# Fitting a nanobody to a charged face of MlaD

How does a binder grip a surface made mostly of charged loops? This site on MlaD, an outer membrane lipid asymmetry maintenance protein from Gammaproteobacteria, is rich in aspartate and glutamate, with lysines and arginines scattered among them and strands alongside. Such groups are comfortable in water, so a binder that covers them must offer suitable partners in return. Every structure and outcome here is a computed estimate, and nothing has been measured.

Target sequence: NTYRLTAEFDNIGSLKVRSPVKVGGVVVGRVEAIALNPKNLLPTVTLAIDSQFNQFPENSSLQILTSGLIGEQYLSLVPGFVFEDEAMLKEGDRIEDTKSALVLEDL

Starting nanobody: QVQLVESGGALVQPGGSLRLSCAASGFDIDDANLRWYRQAPGKEREWVAGMADYFIPPSYEDSVKGRFTISRDDARNTVYLQMNSLKPEDTAVYYCNVRSGGRYWGQGTQVTVSS

Predicted complex (target, then binder):
Amino acid sequence: NTYRLTAEFDNIGSLKVRSPVKVGGVVVGRVEAIALNPKNLLPTVTLAIDSQFNQFPENSSLQILTSGLIGEQYLSLVPGFVFEDEAMLKEGDRIEDTKSALVLEDL
Amino acid sequence: QVQLVESGGALVQPGGSLRLSCAASGFDIDDANLRWYRQAPGKEREWVAGMADYFIPPSYEDSVKGRFTISRDDARNTVYLQMNSLKPEDTAVYYCNVRSGGRYWGQGTQVTVSS
């Protein structure tokens, strides 16, 4: 069973549907869908996260990384810190803190 | 400066309807995670409903599913909670909660369901 989160990136590189979402190397979910936000034309990624992993704080971050140098891209989810009365990510939440794929031609 | 102002709370009879509003200023709600919470006397604050963007449908606490609808009007920078088929157990102070870079709360609006 899964719950869904969204995230918006400036550039998703070669990330695709079914790319894994990992926490510290552990697969916790996969990309379910990729679309463009119709208001700003930036990529938005929908994640399906296994419901057993339901304690990610709302301030968690998400970064697109590459396995090795030329491998497949995946999402690295880094759990954030719990502030006072909040709050874990819930079905339908957007993760605000995202880092786009590293683009080699910018190096 | 960010401000959230709830309105629309009232005394209503069981089975009645209310529409709560939460007007936001100081940021744009269409980039935000939007939630409603409620707190009944002597109880902990509980999550009621949430939405963030148009890609995933809004989500609801089981006890209000089918009766409450969260929505937004981006032009008015306002979040709504339509509450139908109200029951005495829905009596609570209702709080708008928004996350956009930081977490913001309104002061709440009282809903009382009593005959």

Residues are numbered sequentially along each chain, without an antibody numbering scheme. Every mutation is in the binder, and each mutant is made from and compared with the current lead, the best design so far.

## N33F

Q: What happens with N33F, in the binder's CDR1?

A: Predicted affinity falls sharply, and the starting design remains the current lead. Binder Asn33 rests against target Asp93 and Arg94 and hydrogen bonds to the Arg94 backbone. With phenylalanine, no reliable binding arrangement emerges. The ring is bulkier and lacks the hydrogen-bonding amide, and either difference could matter.

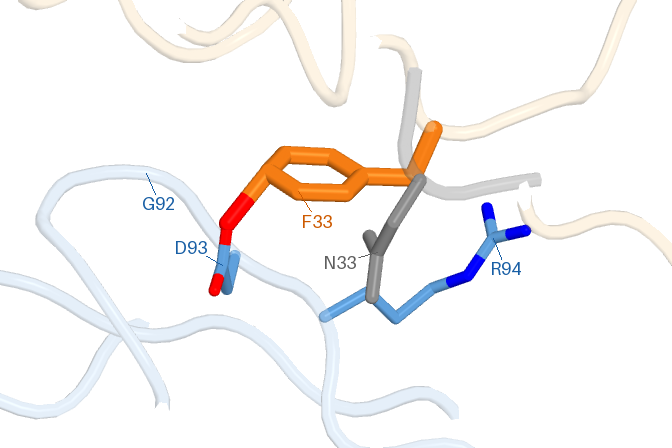
N33F beside target Gly92, Asp93 and Arg94, with the old side chain gray, the new one orange and target residues blue. Dashes in these pictures mark polar contacts in a single prediction; only those that persist from model to model count as bonds in the text.

## A52G+F55L

Q: How does the CDR2 pair A52G+F55L fare?

A: This mutant is a better predicted binder and becomes the current lead. Binder Ala52 touches target Asp93, whereas glycine only grazes target Gly92. Binder Phe55 lies against target Ala35, Asn37 and Thr44, and leucine keeps just Thr44. Meanwhile, binder Tyr54 gains contact with target Pro38, and binder Asp31 loses its backbone hydrogen bond to target Arg94. Smaller residues may let the loop settle more comfortably, but neither mutation can be credited alone.

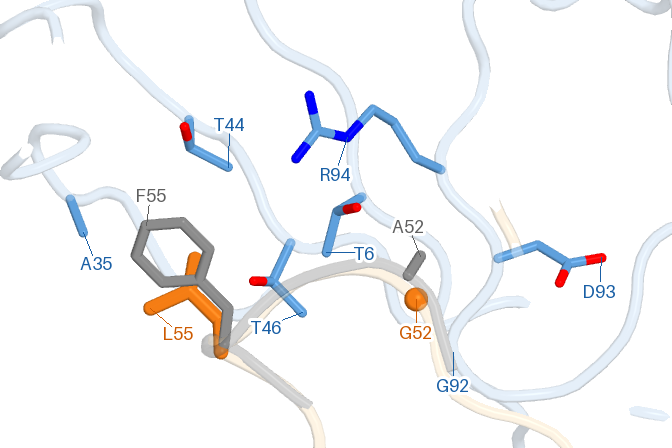
A52G+F55L with target Ala35, Thr44, Gly92 and Asp93.

## N33Y+S100D

Q: What comes of pairing CDR1 and CDR3 mutations in N33Y+S100D?

A: The result is a far poorer predicted binder, which is set aside. In the current lead, binder Asn33 bonds to the backbone of target Arg94, while binder Ser100 only brushes target Glu96. The mutant cannot be placed dependably on the target. Its resemblance to N33F casts suspicion on the tyrosine, though this pair cannot separate the effects.

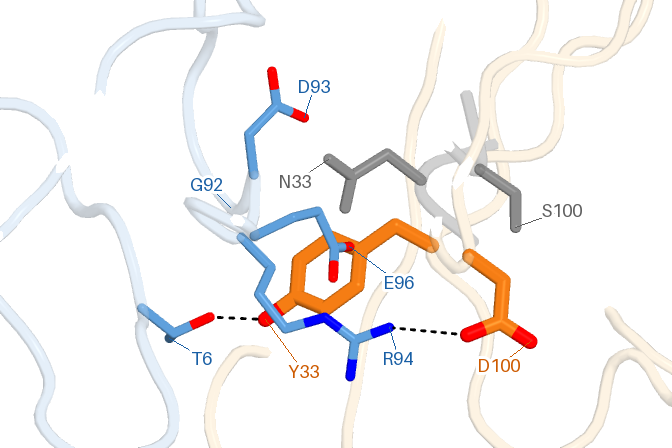
N33Y+S100D with target Asp93, Arg94 and Glu96.

## R35F+G52R

Q: What does R35F+G52R do, in CDR1 and CDR2?

A: Predicted affinity drops steeply, and neither mutation is kept. Binder Arg35 forms a salt bridge with target Asp93, hydrogen bonds to the backbone of target Met88 and leans on target Lys90. Phenylalanine can supply neither polar interaction, and arginine at binder position 52 adds bulk where glycine sits near target Gly92. Either change could explain why the modelled complex becomes uncertain.

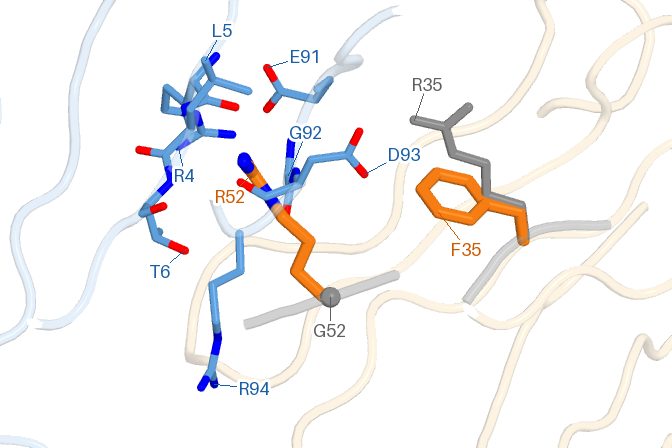
R35F+G52R laid onto the earlier design's pose, with target Glu91, Gly92, Asp93 and Arg94.

## G101S

Q: Does G101S, in CDR3, make a difference?

A: Predicted affinity is about the same, so the current lead stays. The backbone of binder Gly101 hydrogen bonds to target Glu96, while serine makes no lasting contact with the target. That bond appears to contribute little overall.

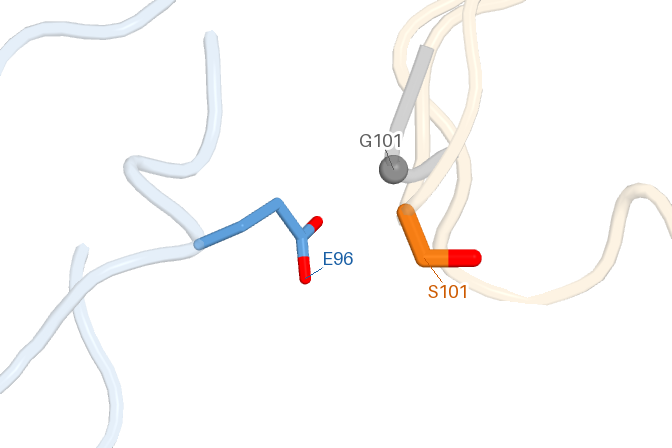
G101S near target Glu96.

## R103S

Q: And R103S, further along CDR3?

A: This mutant is neither a better nor a poorer predicted binder, and it is not adopted. Binder Arg103 forms a salt bridge with target Glu58, bonds to the backbone of target Asp85 and touches Asp85 and Glu86. Serine offers only a hydrogen bond to Glu58, and binder Arg35 also loses its contacts with target Met88 and Lys90. The contacts do not explain why so much can go at so little cost.

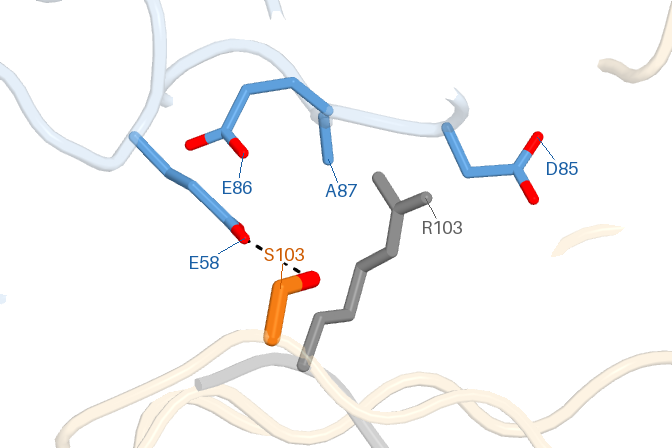
R103S with target Glu58, Asp85 and Glu86.

## S59I

Q: What is the effect of S59I, in CDR2?

A: Predicted affinity falls, and serine stays. Both binder Ser59 and its replacement sit against target Glu91, so the contact partner is unchanged. A branched hydrocarbon is plausibly a worse neighbour for a carboxylate than a small hydroxyl, because it displaces water without offering a hydrogen bond.

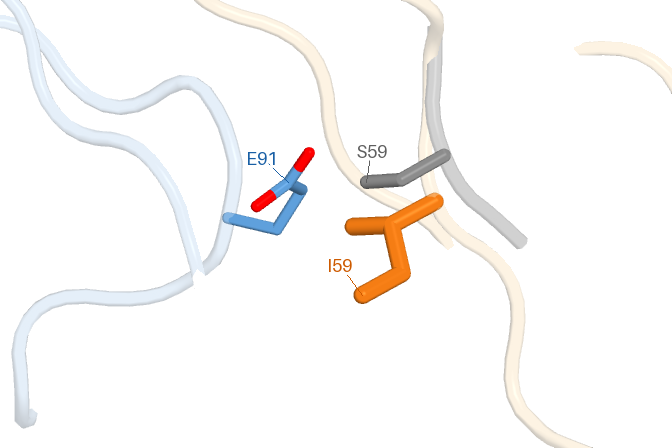
S59I beside target Glu91.

## S100D

Q: What does the CDR3 mutation S100D do by itself?

A: It leaves predicted affinity essentially level and is not carried forward. Where binder Ser100 only grazes target Glu96, aspartate makes a backbone hydrogen bond to it but also brings like charges close. Binder Asp31 regains its backbone bond to target Arg94. These effects may cancel, and the result points to N33Y as the main liability in N33Y+S100D.

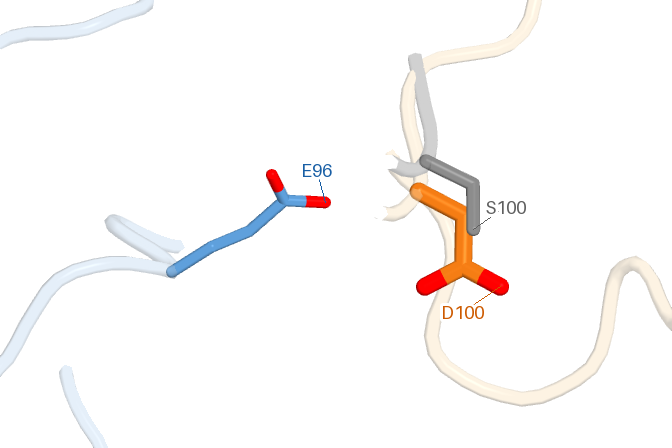
S100D beside target Glu96.

## P57E

Q: How does P57E, in CDR2, compare?

A: Predicted affinity hardly moves, and the current lead is unchanged. Binder Pro57 makes only glancing contact with target Arg4, and so does glutamate. Opposite charges might seem an obvious match, but no salt bridge appears.

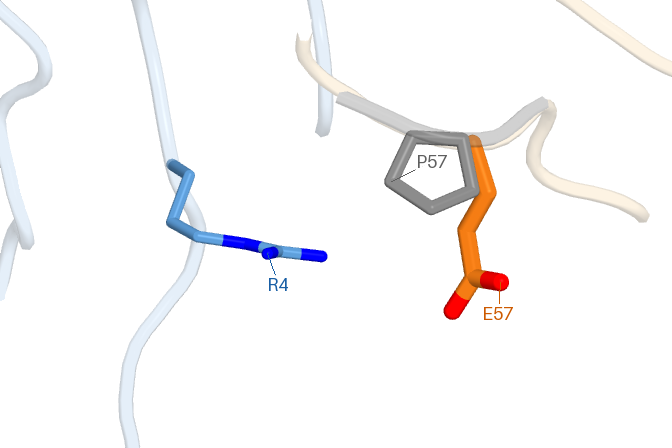
P57E near target Arg4.

## Y54P

Q: What follows from Y54P, also in CDR2?

A: Predicted affinity rises, and this mutant becomes the current lead. Binder Tyr54 lies against target Asn37 and Pro38, whereas proline has no persistent target contact. The contacts alone therefore do not account for the gain. Proline restricts the backbone and may favor a loop shape that suits the neighbouring residues.

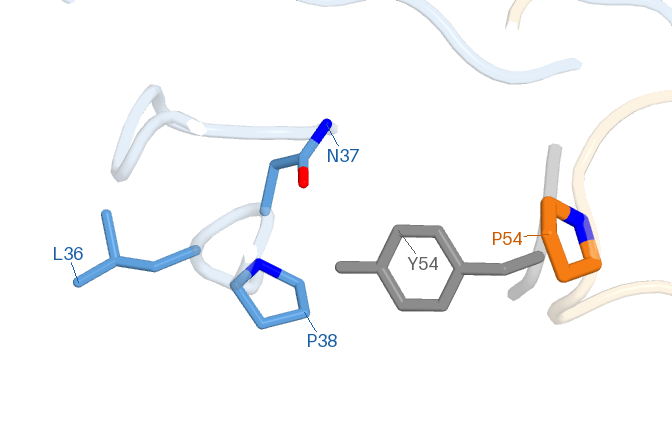
Y54P with target Leu36, Asn37 and Pro38.

## I56N

Q: Where does the CDR2 mutation I56N leave the design?

A: It makes a much poorer predicted binder, so isoleucine stays. Binder Ile56 nestles against target Arg4, Thr6, Glu91 and Gly92, while asparagine keeps only Gly92. Binder Asp53 also loses its salt bridge with target Arg94. Even polar residues have hydrocarbon portions, and isoleucine probably fits against these while steadying the rest of the loop.

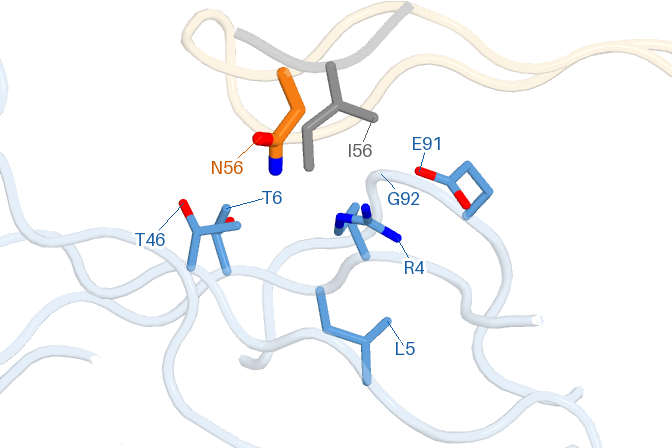
I56N with target Arg4, Thr6, Glu91 and Gly92.

## N33Q+S59N

Q: What about N33Q+S59N, spanning CDR1 and CDR2?

A: Predicted affinity falls a long way, and the pair is discarded. Binder Asn33 normally bonds to the backbone of target Arg94, and binder Ser59 touches target Glu91, but this mutant finds no convincing placement. Glutamine keeps the amide and extends it by one carbon, so exact reach may matter. The change at position 59 could also contribute.

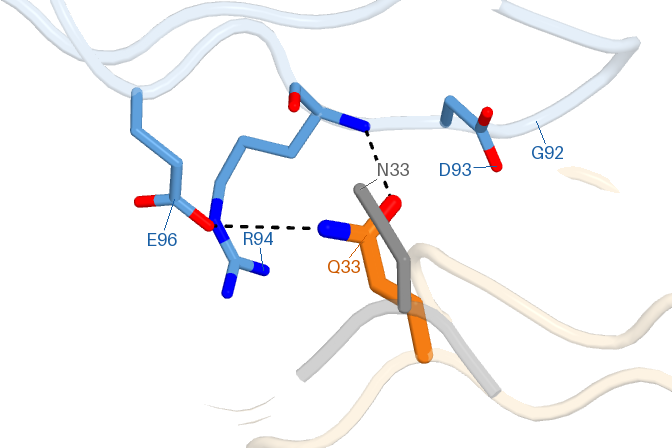
N33Q with target Gly92, Asp93, Arg94 and Glu96.

## S100K

Q: How does S100K, in CDR3, turn out?

A: The mutant is a better predicted binder and takes over as the current lead. Like binder Ser100, lysine only skims target Glu96, although binder Arg103 gains contact with target Glu86. General attraction to the acidic loops may help. Aspartate here carries no clear penalty, however, so charge is at most a partial explanation.

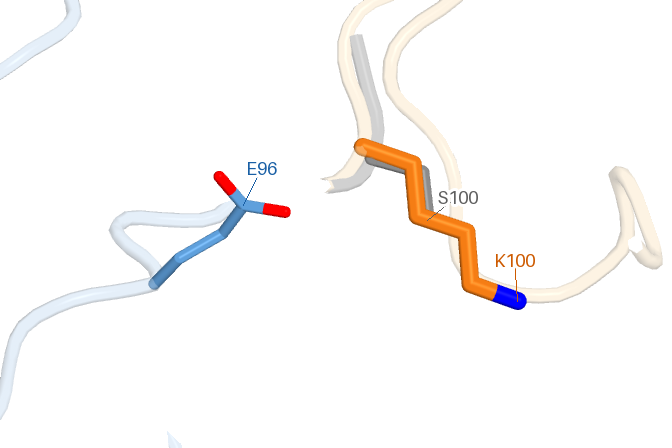
S100K near target Glu96.

## D30W+N33A

Q: What happens when CDR1 receives D30W+N33A?

A: A far poorer predicted binder results, and neither mutation is retained. The pair removes the salt bridge from binder Asp30 to target Lys39 and the amide with which binder Asn33 bonds to the target Arg94 backbone. No trustworthy complex is modelled. Alanine adds no bulk, so crowding at position 33 is an unlikely cause, but its effect cannot be separated from that of tryptophan.

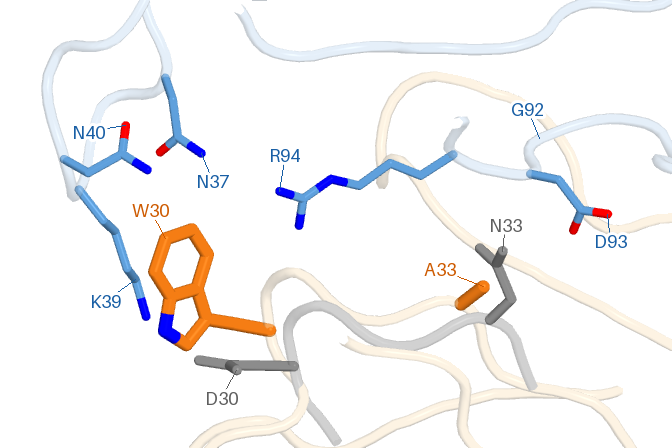
D30W+N33A with target Lys39, Asp93 and Arg94.

## R99V

Q: What does R99V do in CDR3?

A: Predicted affinity falls heavily, so arginine stays. Binder Arg99 forms salt bridges with target Glu58, Glu86 and Glu96 and rests against Glu58 and Asn59. Valine merely touches Glu58. Binder Arg103 also gains contact with target Glu58 while losing its hold on target Asp85. A short, neutral side chain presumably leaves this acidic cluster without its central counter-charge.

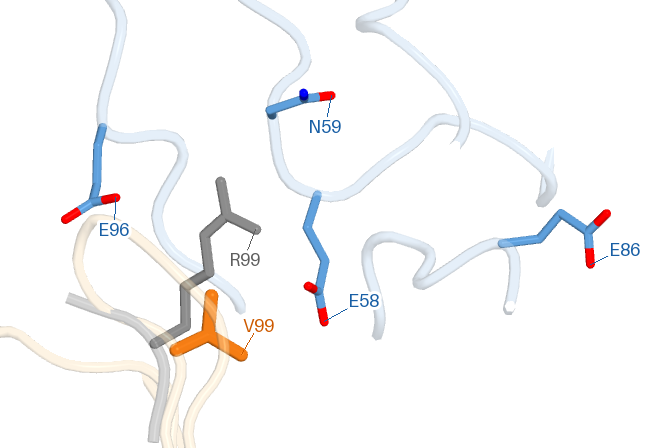
R99V with target Glu58, Asn59, Glu86 and Glu96.

## N33Y

Q: What is the effect of N33Y alone, in CDR1?

A: This is a much poorer predicted binder, and it is dropped. The snug contact of binder Asn33 with target Asp93 and Arg94 gives way to an uncertain complex, so tyrosine needs no second mutation to do harm. Its hydroxyl can hydrogen bond, but probably sits too far out to replace the amide. Across all the substitutions here, the likeliest requirement is a polar group at just the right distance from the target backbone.

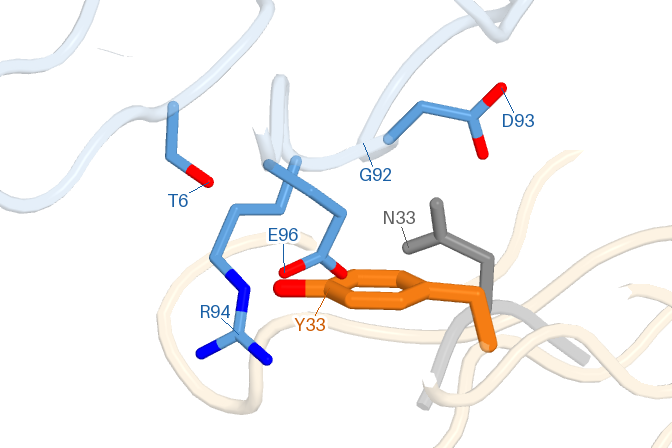
N33Y with target Gly92, Asp93 and Arg94.

## D31S

Q: How does D31S, in CDR1, fare?

A: Predicted affinity holds steady, and the current lead stands. Binder Asp31 only brushes target Arg94, while serine makes a backbone hydrogen bond to it. Binder Arg103 loses some contact with target Asp85. The bond from position 31 comes and goes among these mutants without tracking the outcome, which suggests a minor role.

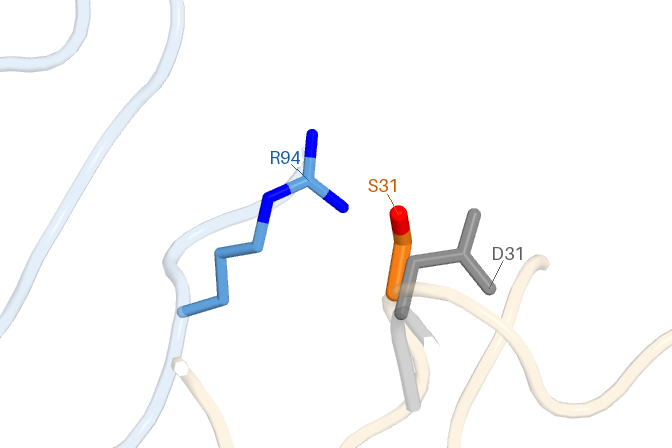
D31S beside target Arg94.

## What this target wants

The best design carries A52G+Y54P+F55L+S100K. It is a far better predicted binder than the starting nanobody, and its interface is modelled with confidence.

Final nanobody: QVQLVESGGALVQPGGSLRLSCAASGFDIDDANLRWYRQAPGKEREWVAGMGDPLIPPSYEDSVKGRFTISRDDARNTVYLQMNSLKPEDTAVYYCNVRKGGRYWGQGTQVTVSS

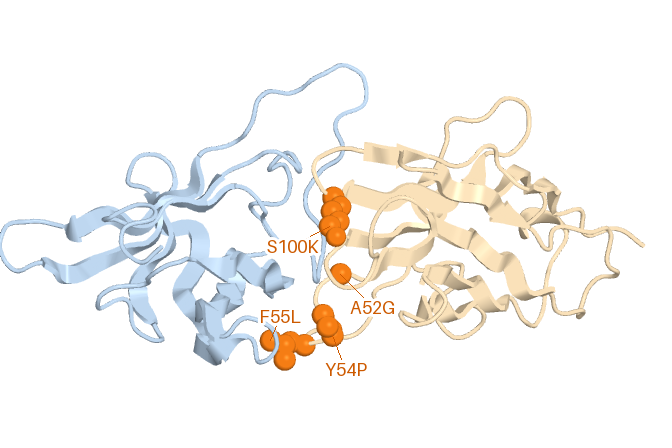
The whole final complex, with the target pale blue, the binder pale orange and side chains that differ from the start as orange spheres.

The predictions favor three distinct anchors on the binder. Asn33 supplies a short amide to the backbone of target Arg94. Ile56 supplies a branched hydrophobic side chain against target Arg4, Thr6, Glu91 and Gly92. Arg99 supplies a long, positive side chain among target Glu58, Glu86 and Glu96.

Around these, binder Arg35 pairs with target Glu58 and Asp93, binder Asp30 with target Lys39, and binder Asp53 with target Arg94, while framework Trp47 rests on target Lys90. These look worth preserving, though none is tested alone.

The predictions also favor a trimmer CDR2, with Gly52 and Leu55 together and proline at 54, as well as a small polar residue at binder position 59 and lysine at 100. Binder positions 31, 57, 101 and 103 tolerate the substitutions tried. The changes to avoid are replacing Asn33, especially with an aromatic ring, making position 56 polar, removing the charge at 99 and setting a bulky hydrophobic group against target Glu91. On this surface, predicted affinity seems to depend more on a few well-placed side chains than on how much of the target the binder touches.